# Fitting a nanobody to a helix of mixed chemistry

A helix that displays charged, polar and greasy side chains side by side poses an awkward problem: a binder must cover the hydrophobic surface without stranding a charge away from water or a partner. Such a helix formed the center of this site on 2-amino-4-hydroxy-6-hydroxymethyldihydropteridine pyrophosphokinase from Segatella. All structures and binding effects described here were computed, not measured.

Target sequence: MSNSVKIILSIGSNVNQMENVLYAKSLLKCLLDNIHFTEMIWTEPIGIVSDKYVNCMAEAMTAMHLDKLQFELKKIEQLCGRQPEDKERGTVHMDIDILKYGDKRLHLKDWERPYVKQLMVLL

Starting nanobody: EVQLQESGGGLVQAGGSLRLSCAASGSIFSIYNFGWYRQAPGKQREVVAVIFSNGIADYVDSVKGRFTISRDNAKNTVYLQMNSLKPEDTAVYYCNVFRPGASRPNEWGKGTLVTVSS

Residues are numbered sequentially along each chain, without an antibody numbering scheme. The target helix presented Glu19 and Asn20 near one end, Leu22, Tyr23, Ser26 and Leu27 through the middle, and Lys25 and Lys29 along one flank. The nanobody met it with framework residues and two binding loops, CDR2 and CDR3. Each mutant was built on the best nanobody so far, called the baseline, and compared with it.

## CDR2 and the middle of the helix

The first mutant changed phenylalanine 52 to leucine, and the predicted verdict was a greatly improved binder. Both side chains lay against target Tyr23 and Ser26, but the surroundings differed. Binder Val50 now reached target Leu22 and binder Ile56 met target Ser26 and Lys29, while binder Pro100 lost touch with target Asn20. The smaller leucine may have let CDR2 settle more snugly onto the helix. This mutant became the baseline.

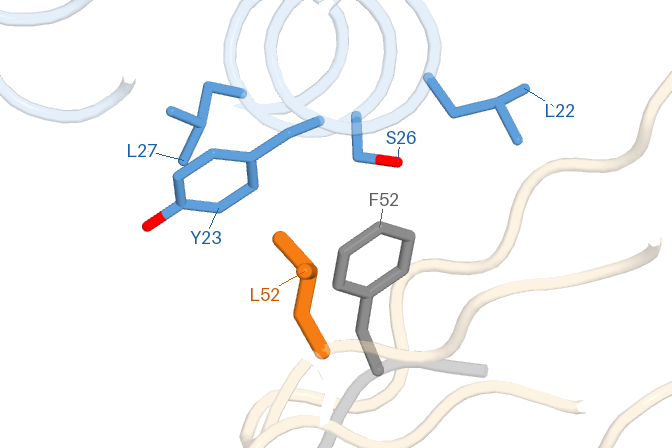
Phenylalanine 52 to leucine, with the old side chain in gray, the new one in orange, and target Leu22, Tyr23, Ser26 and Leu27 in blue. Each close-up shows one of several predicted models, with close polar atoms joined by dashes; the discussion ignores those that don't recur across predictions.

For alanine 57 to isoleucine with proline 100 to methionine, the predicted call was sharply reduced binding. In the baseline, the backbone of Ala57 in CDR2 hydrogen-bonded to target Lys29, and Pro100 in CDR3 rested on target Glu19 and Tyr23. The mutant could not be placed reliably on the target, and neither swap could be blamed individually. Both were dropped.

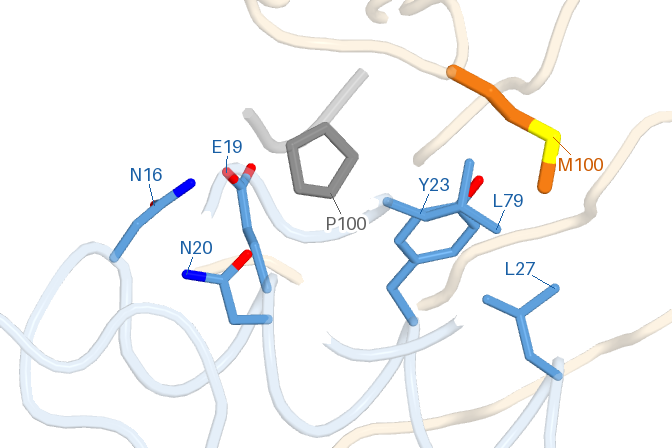
Proline 100 to methionine, laid onto the earlier design's pose near target Glu19, Asn20, Tyr23 and Leu79.

Changing aspartate 58 to histidine was predicted to strongly disfavor complex formation. This CDR2 aspartate had formed salt bridges with target Lys25 and Lys29 while lying against Leu22 and Lys25. Histidine is bulkier and mostly uncharged, so it probably could not satisfy the two lysines. No trustworthy bound arrangement emerged, and the aspartate stayed.

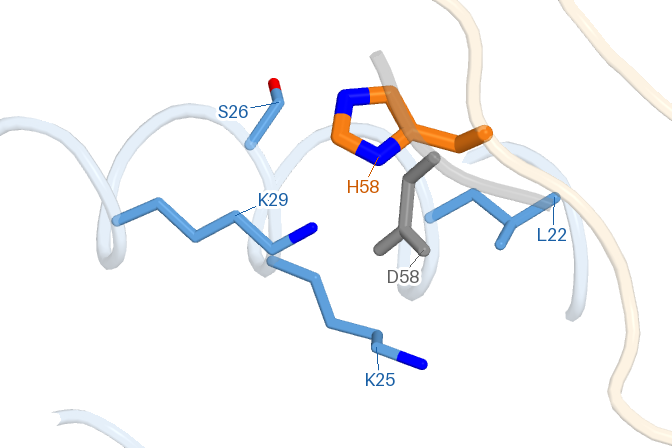
Aspartate 58 to histidine beside target Leu22, Lys25, Ser26 and Lys29.

## CDR3 and the CDR2 backbone

After phenylalanine 98 to arginine and alanine 102 to aspartate, both in CDR3, the predicted affinity was higher. Phe98 had simply leaned on target Glu19 and Tyr23. Arg98 kept the tyrosine contact, formed a salt bridge with the glutamate and hydrogen-bonded to target Asn20. Elsewhere, binder Leu52 gained target Leu27, and binder Pro100 let go of target Tyr23.

Arginine plausibly suited this spot because it can lie along a ring while offering charge and hydrogen bonds to polar neighbors. Position 102 had no stable contact before or after, but the two swaps were not separated, and both entered the baseline.

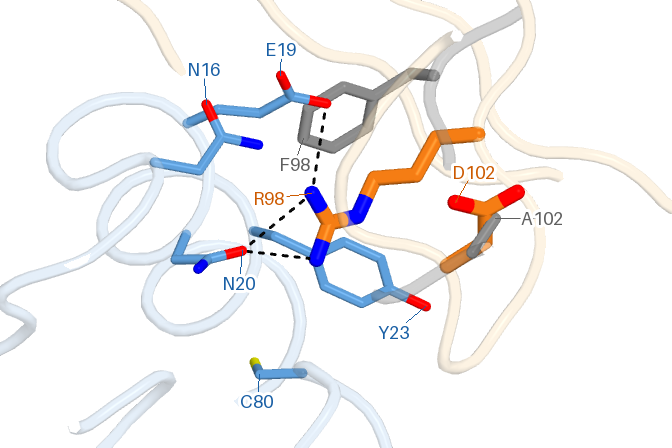
Phenylalanine 98 to arginine and alanine 102 to aspartate, with target Asn16, Glu19, Asn20, Tyr23 and Cys80.

In the model, alanine 57 to proline appeared to compromise binding severely. The backbone hydrogen bond to target Lys29 survived and another formed to target Ser26, so the contacts did not explain the loss. Proline restricts backbone geometry and removes an amide hydrogen, which may have strained CDR2. Alanine was retained.

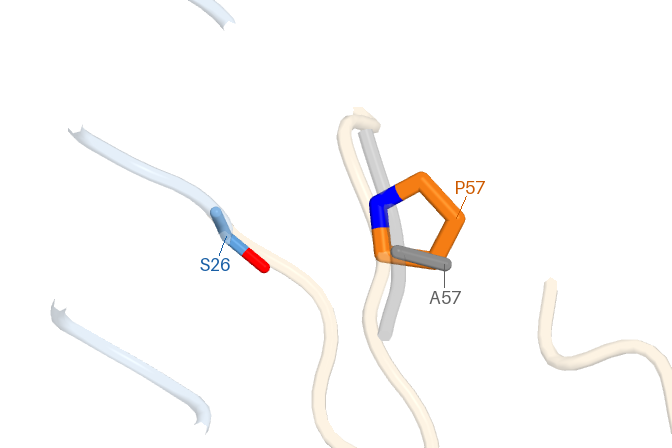
Alanine 57 to proline beside target Ser26.

Relative to the baseline, serine 103 to arginine with proline 105 to threonine reduced predicted binding. Ser103 in CDR3 had only grazed target Asn16, Asn20, Cys80 and His93, and the arginine found no lasting partner. Position 105 had none in either form. Binder Arg104 even gained a salt bridge to target Glu19, leaving the decline without a clear explanation in the contacts. Neither swap was kept.

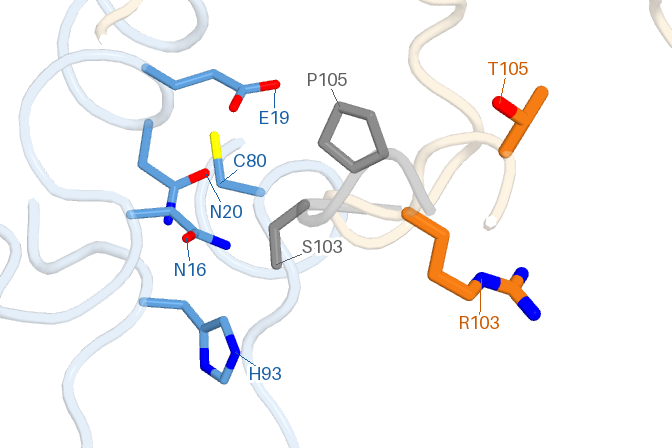
Serine 103 to arginine and proline 105 to threonine, with target Asn16, Glu19, Asn20, Cys80 and His93.

The next mutant changed arginine 98 to threonine, and the computed verdict was a badly impaired binder. Threonine hydrogen-bonded to target Glu19 but gave up the salt bridge and the contacts with target Asn20 and Tyr23. Binder Pro100 returned to that tyrosine without making up the difference. This single swap suggested that arginine's reach and charge mattered, and Arg98 stayed.

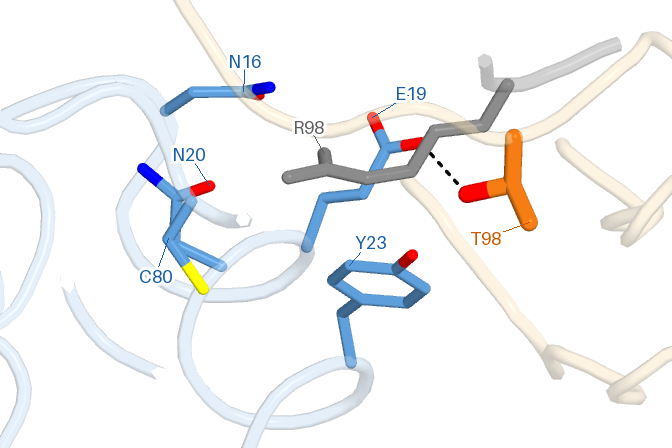
Arginine 98 to threonine near target Glu19, Asn20 and Tyr23.

For serine 103 to arginine alone, the predicted call was no real change in binding. This time the arginine replaced serine's glancing contacts with hydrogen bonds to target Gln83, His93 and the Gly81 backbone, while its own backbone bonded to target Asn16. It also lay against that glutamine and histidine and formed a salt bridge with target Asp86.

Repulsion from nearby target Arg89, together with the cost of ordering a long side chain, may have canceled those gains. The swap was not adopted. Its neutrality suggested that the earlier pair had suffered from the threonine at 105 or from the combination.

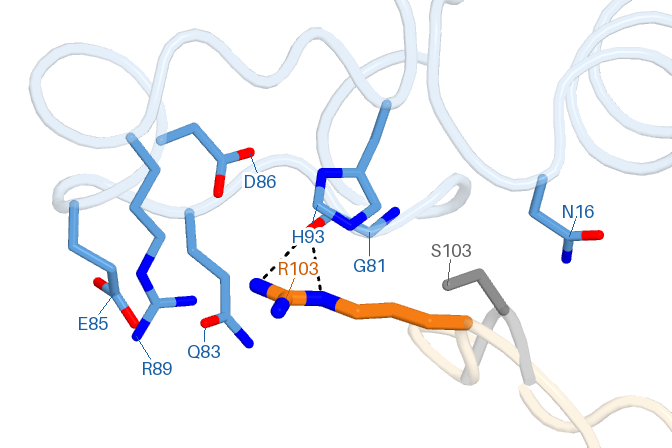
Serine 103 to arginine among target Asn16, Gly81, Gln83, Asp86, Arg89 and His93.

## The CDR2 face and the interface rim

Aspartate 58 to valine with glycine 101 to serine was predicted to disfavor the complex heavily. Valine sat against target Leu22, Lys25 and Ser26 but could form no salt bridges, and binder Ile56 slipped off target Ser26. In CDR3, Gly101 had shared a backbone-to-backbone hydrogen bond with target Leu79, which serine merely brushed. The missing charge was a plausible cause, although either swap could have contributed. The baseline stood.

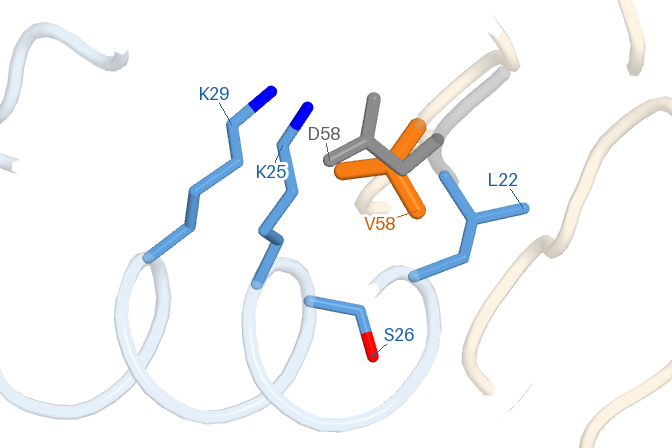
Aspartate 58 to valine beside target Leu22, Lys25, Ser26 and Lys29.

After asparagine 54 to arginine in CDR2 and arginine 104 to lysine in CDR3, the modelled affinity was much lower. Position 54 skimmed target Cys30 in both forms. Lys104 made faint contact with target Asn16 and Glu19, where the arginine had held no steady contact, and binder Ser103 settled against target His93. These small shifts did not account for so large a loss. The pair was discarded.

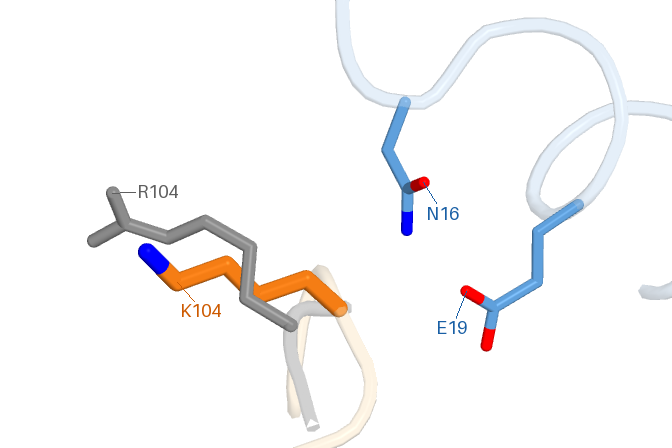
Arginine 104 to lysine near target Asn16 and Glu19.

By prediction, leucine 52 to tryptophan appeared to weaken binding greatly. Leucine had nestled among target Tyr23, Ser26 and Leu27, whereas the mutant had no dependable placement. Since leucine had also outperformed phenylalanine, this patch seemed to offer too little room for a large ring. Leucine remained.

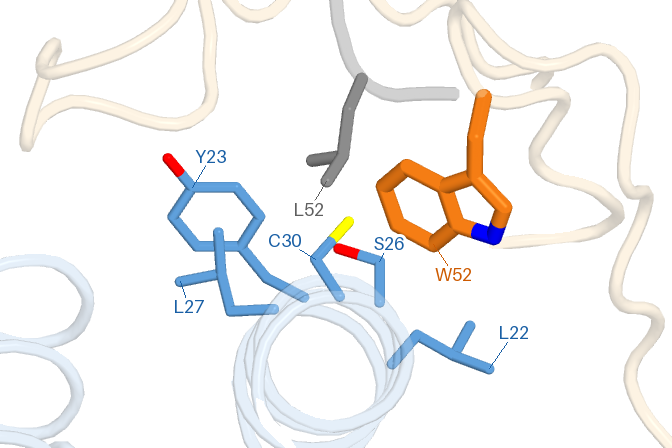
Leucine 52 to tryptophan with target Tyr23, Ser26, Leu27 and Cys30.

Tyrosine 59 to glutamine did essentially nothing to predicted binding. Either residue at this CDR2 position only skirted target Leu22 and Met40, so there was probably little to gain or lose. Binder Asp58 lost its close packing against target Lys25 but kept its salt bridges. The swap was not carried forward.

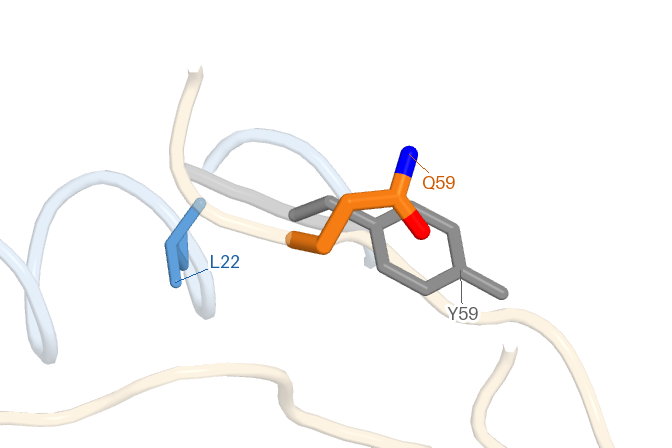
Tyrosine 59 to glutamine beside target Leu22.

Another mutant combined leucine 52 to isoleucine with proline 105 to leucine, and the predicted verdict was an impaired binder. Isoleucine touched target Tyr23, Ser26 and Leu27, just as leucine had, and position 105 still lacked a stable partner. The contacts therefore offered no explanation. Isoleucine's branching near the backbone or a loosened CDR3 could have been responsible, and neither swap was kept.

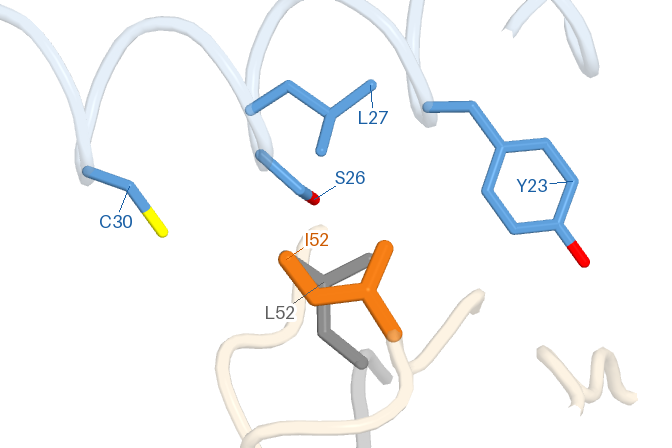
Leucine 52 to isoleucine with target Tyr23, Ser26, Leu27 and Cys30.

For leucine 52 to phenylalanine with glycine 101 to isoleucine, the computed call was much weaker binding. The swaps altered both the side chain facing target Tyr23, Ser26 and Leu27 and the residue bonded to the target Leu79 backbone. No reliable complex was obtained. Phenylalanine's earlier showing made it a suspect, but isoleucine's share was unknown. The baseline was unchanged.

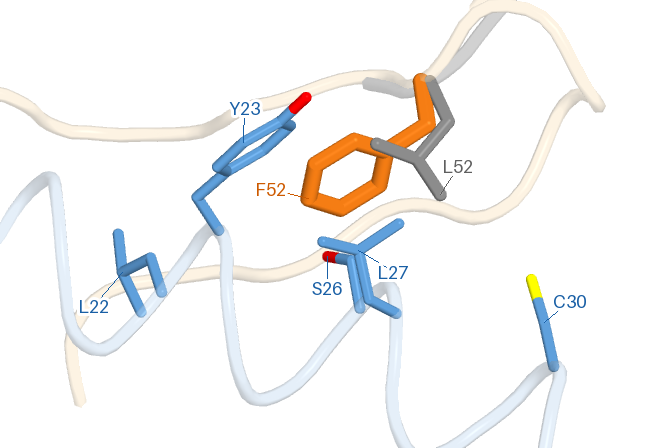
Leucine 52 to phenylalanine, laid onto the earlier design's pose beside target Tyr23, Ser26, Leu27 and Cys30.

## Target Leu79 and the lysine flank

Glycine 101 to phenylalanine was predicted to leave complex formation about the same. The ring lay against target Leu79 in place of glycine's backbone hydrogen bond, apparently an even trade of a polar interaction for a hydrophobic one. Glycine stayed.

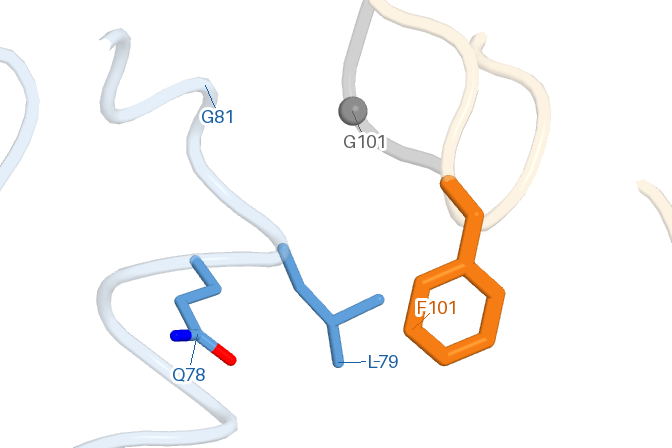
Glycine 101 to phenylalanine near target Gln78, Leu79 and Gly81.

After proline 100 to tyrosine, the expected affinity was essentially unchanged. Tyrosine made fuller contact with target Leu79, which proline had scarcely reached. Covering this leucine again seemed to bring little net benefit, and the swap was not kept.

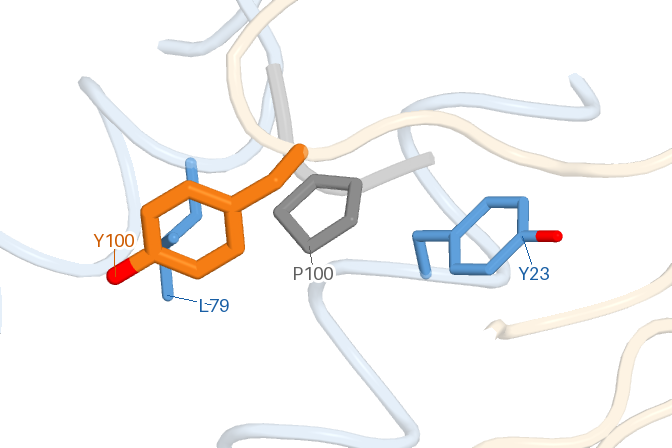
Proline 100 to tyrosine with target Tyr23 and Leu79.

In the calculation, aspartate 58 to glutamine appeared to damage binding severely. Glutamine can form hydrogen bonds but lacks the charge that had paired with target Lys25 and Lys29, and the mutant could not be positioned with confidence. Together with the histidine and valine mutants, this pointed to a need for negative charge rather than polarity alone. Aspartate was retained.

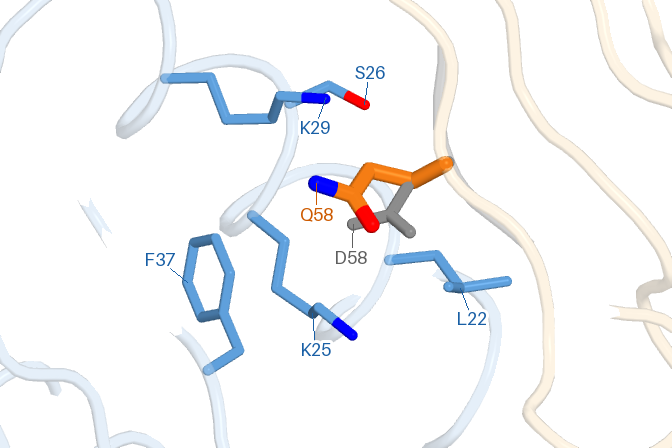
Aspartate 58 to glutamine with target Leu22, Lys25, Ser26, Lys29 and Phe37.

Glycine 101 to tyrosine made essentially no difference to predicted binding. Like phenylalanine, tyrosine exchanged the backbone bond for packing against target Leu79. A backbone hydrogen bond also appeared between binder Phe34 and target Tyr23, with no evident net gain. The position seemed to tolerate rings without rewarding them, and the baseline stood.

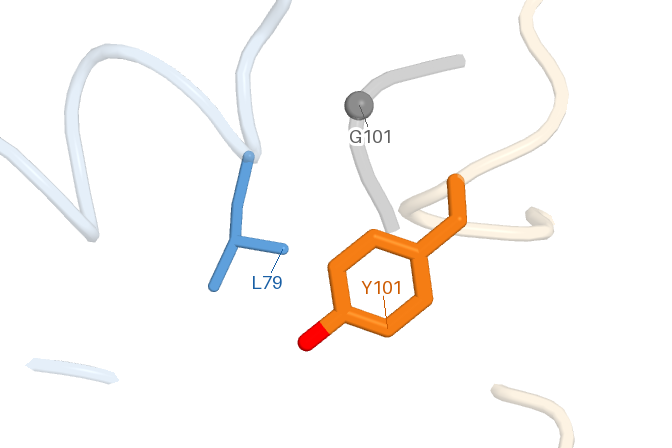
Glycine 101 to tyrosine beside target Leu79, with the old binder laid onto the new pose.

## The whole interface

The best design carried phenylalanine 52 to leucine, phenylalanine 98 to arginine and alanine 102 to aspartate. It was predicted to bind far better than the starting nanobody, and its interface was modelled with confidence.

Final nanobody: EVQLQESGGGLVQAGGSLRLSCAASGSIFSIYNFGWYRQAPGKQREVVAVILSNGIADYVDSVKGRFTISRDNAKNTVYLQMNSLKPEDTAVYYCNVRRPGDSRPNEWGKGTLVTVSS

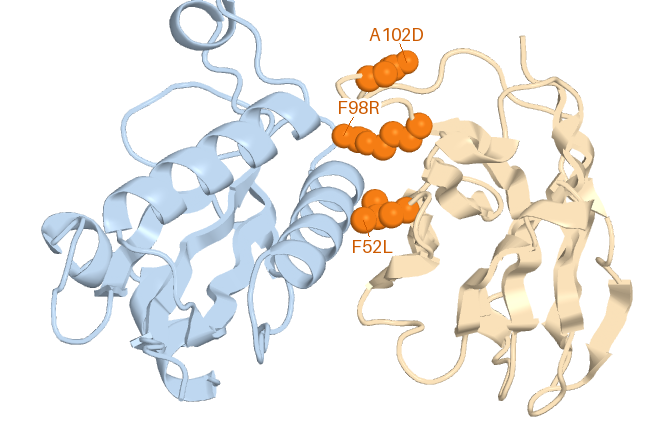
The final complex, with the target in pale blue, the binder in pale orange and the side chains that differ from the start as orange spheres.

The predictions favored a binder that matched each stretch of the helix. Arginine at 98 served target Glu19, Asn20 and Tyr23. Leucine at 52 fitted against target Tyr23, Ser26 and Leu27, and aspartate at 58 paired with target Lys25 and Lys29.

Other contacts supported these but were never tested by a swap. Binder Asn33 and Tyr37 hydrogen-bonded to target Tyr23 and Glu19, respectively, and binder Asp61 to the backbone of target Met40. Binder Val47, Val50 and Ile56 supplied hydrophobic cover along the helix.

The predictions argued against large rings at binder position 52, uncharged residues at 58, a short neutral side chain such as threonine at 98, and proline at 57. Replacing binder Pro105 also deserved caution, although it was only changed alongside other swaps. Extra contacts from binder positions 100, 101 and 103 were tolerated but earned nothing. What the models favored was a modestly sized aliphatic side chain at the middle of the helix, with a complementary charge on either side.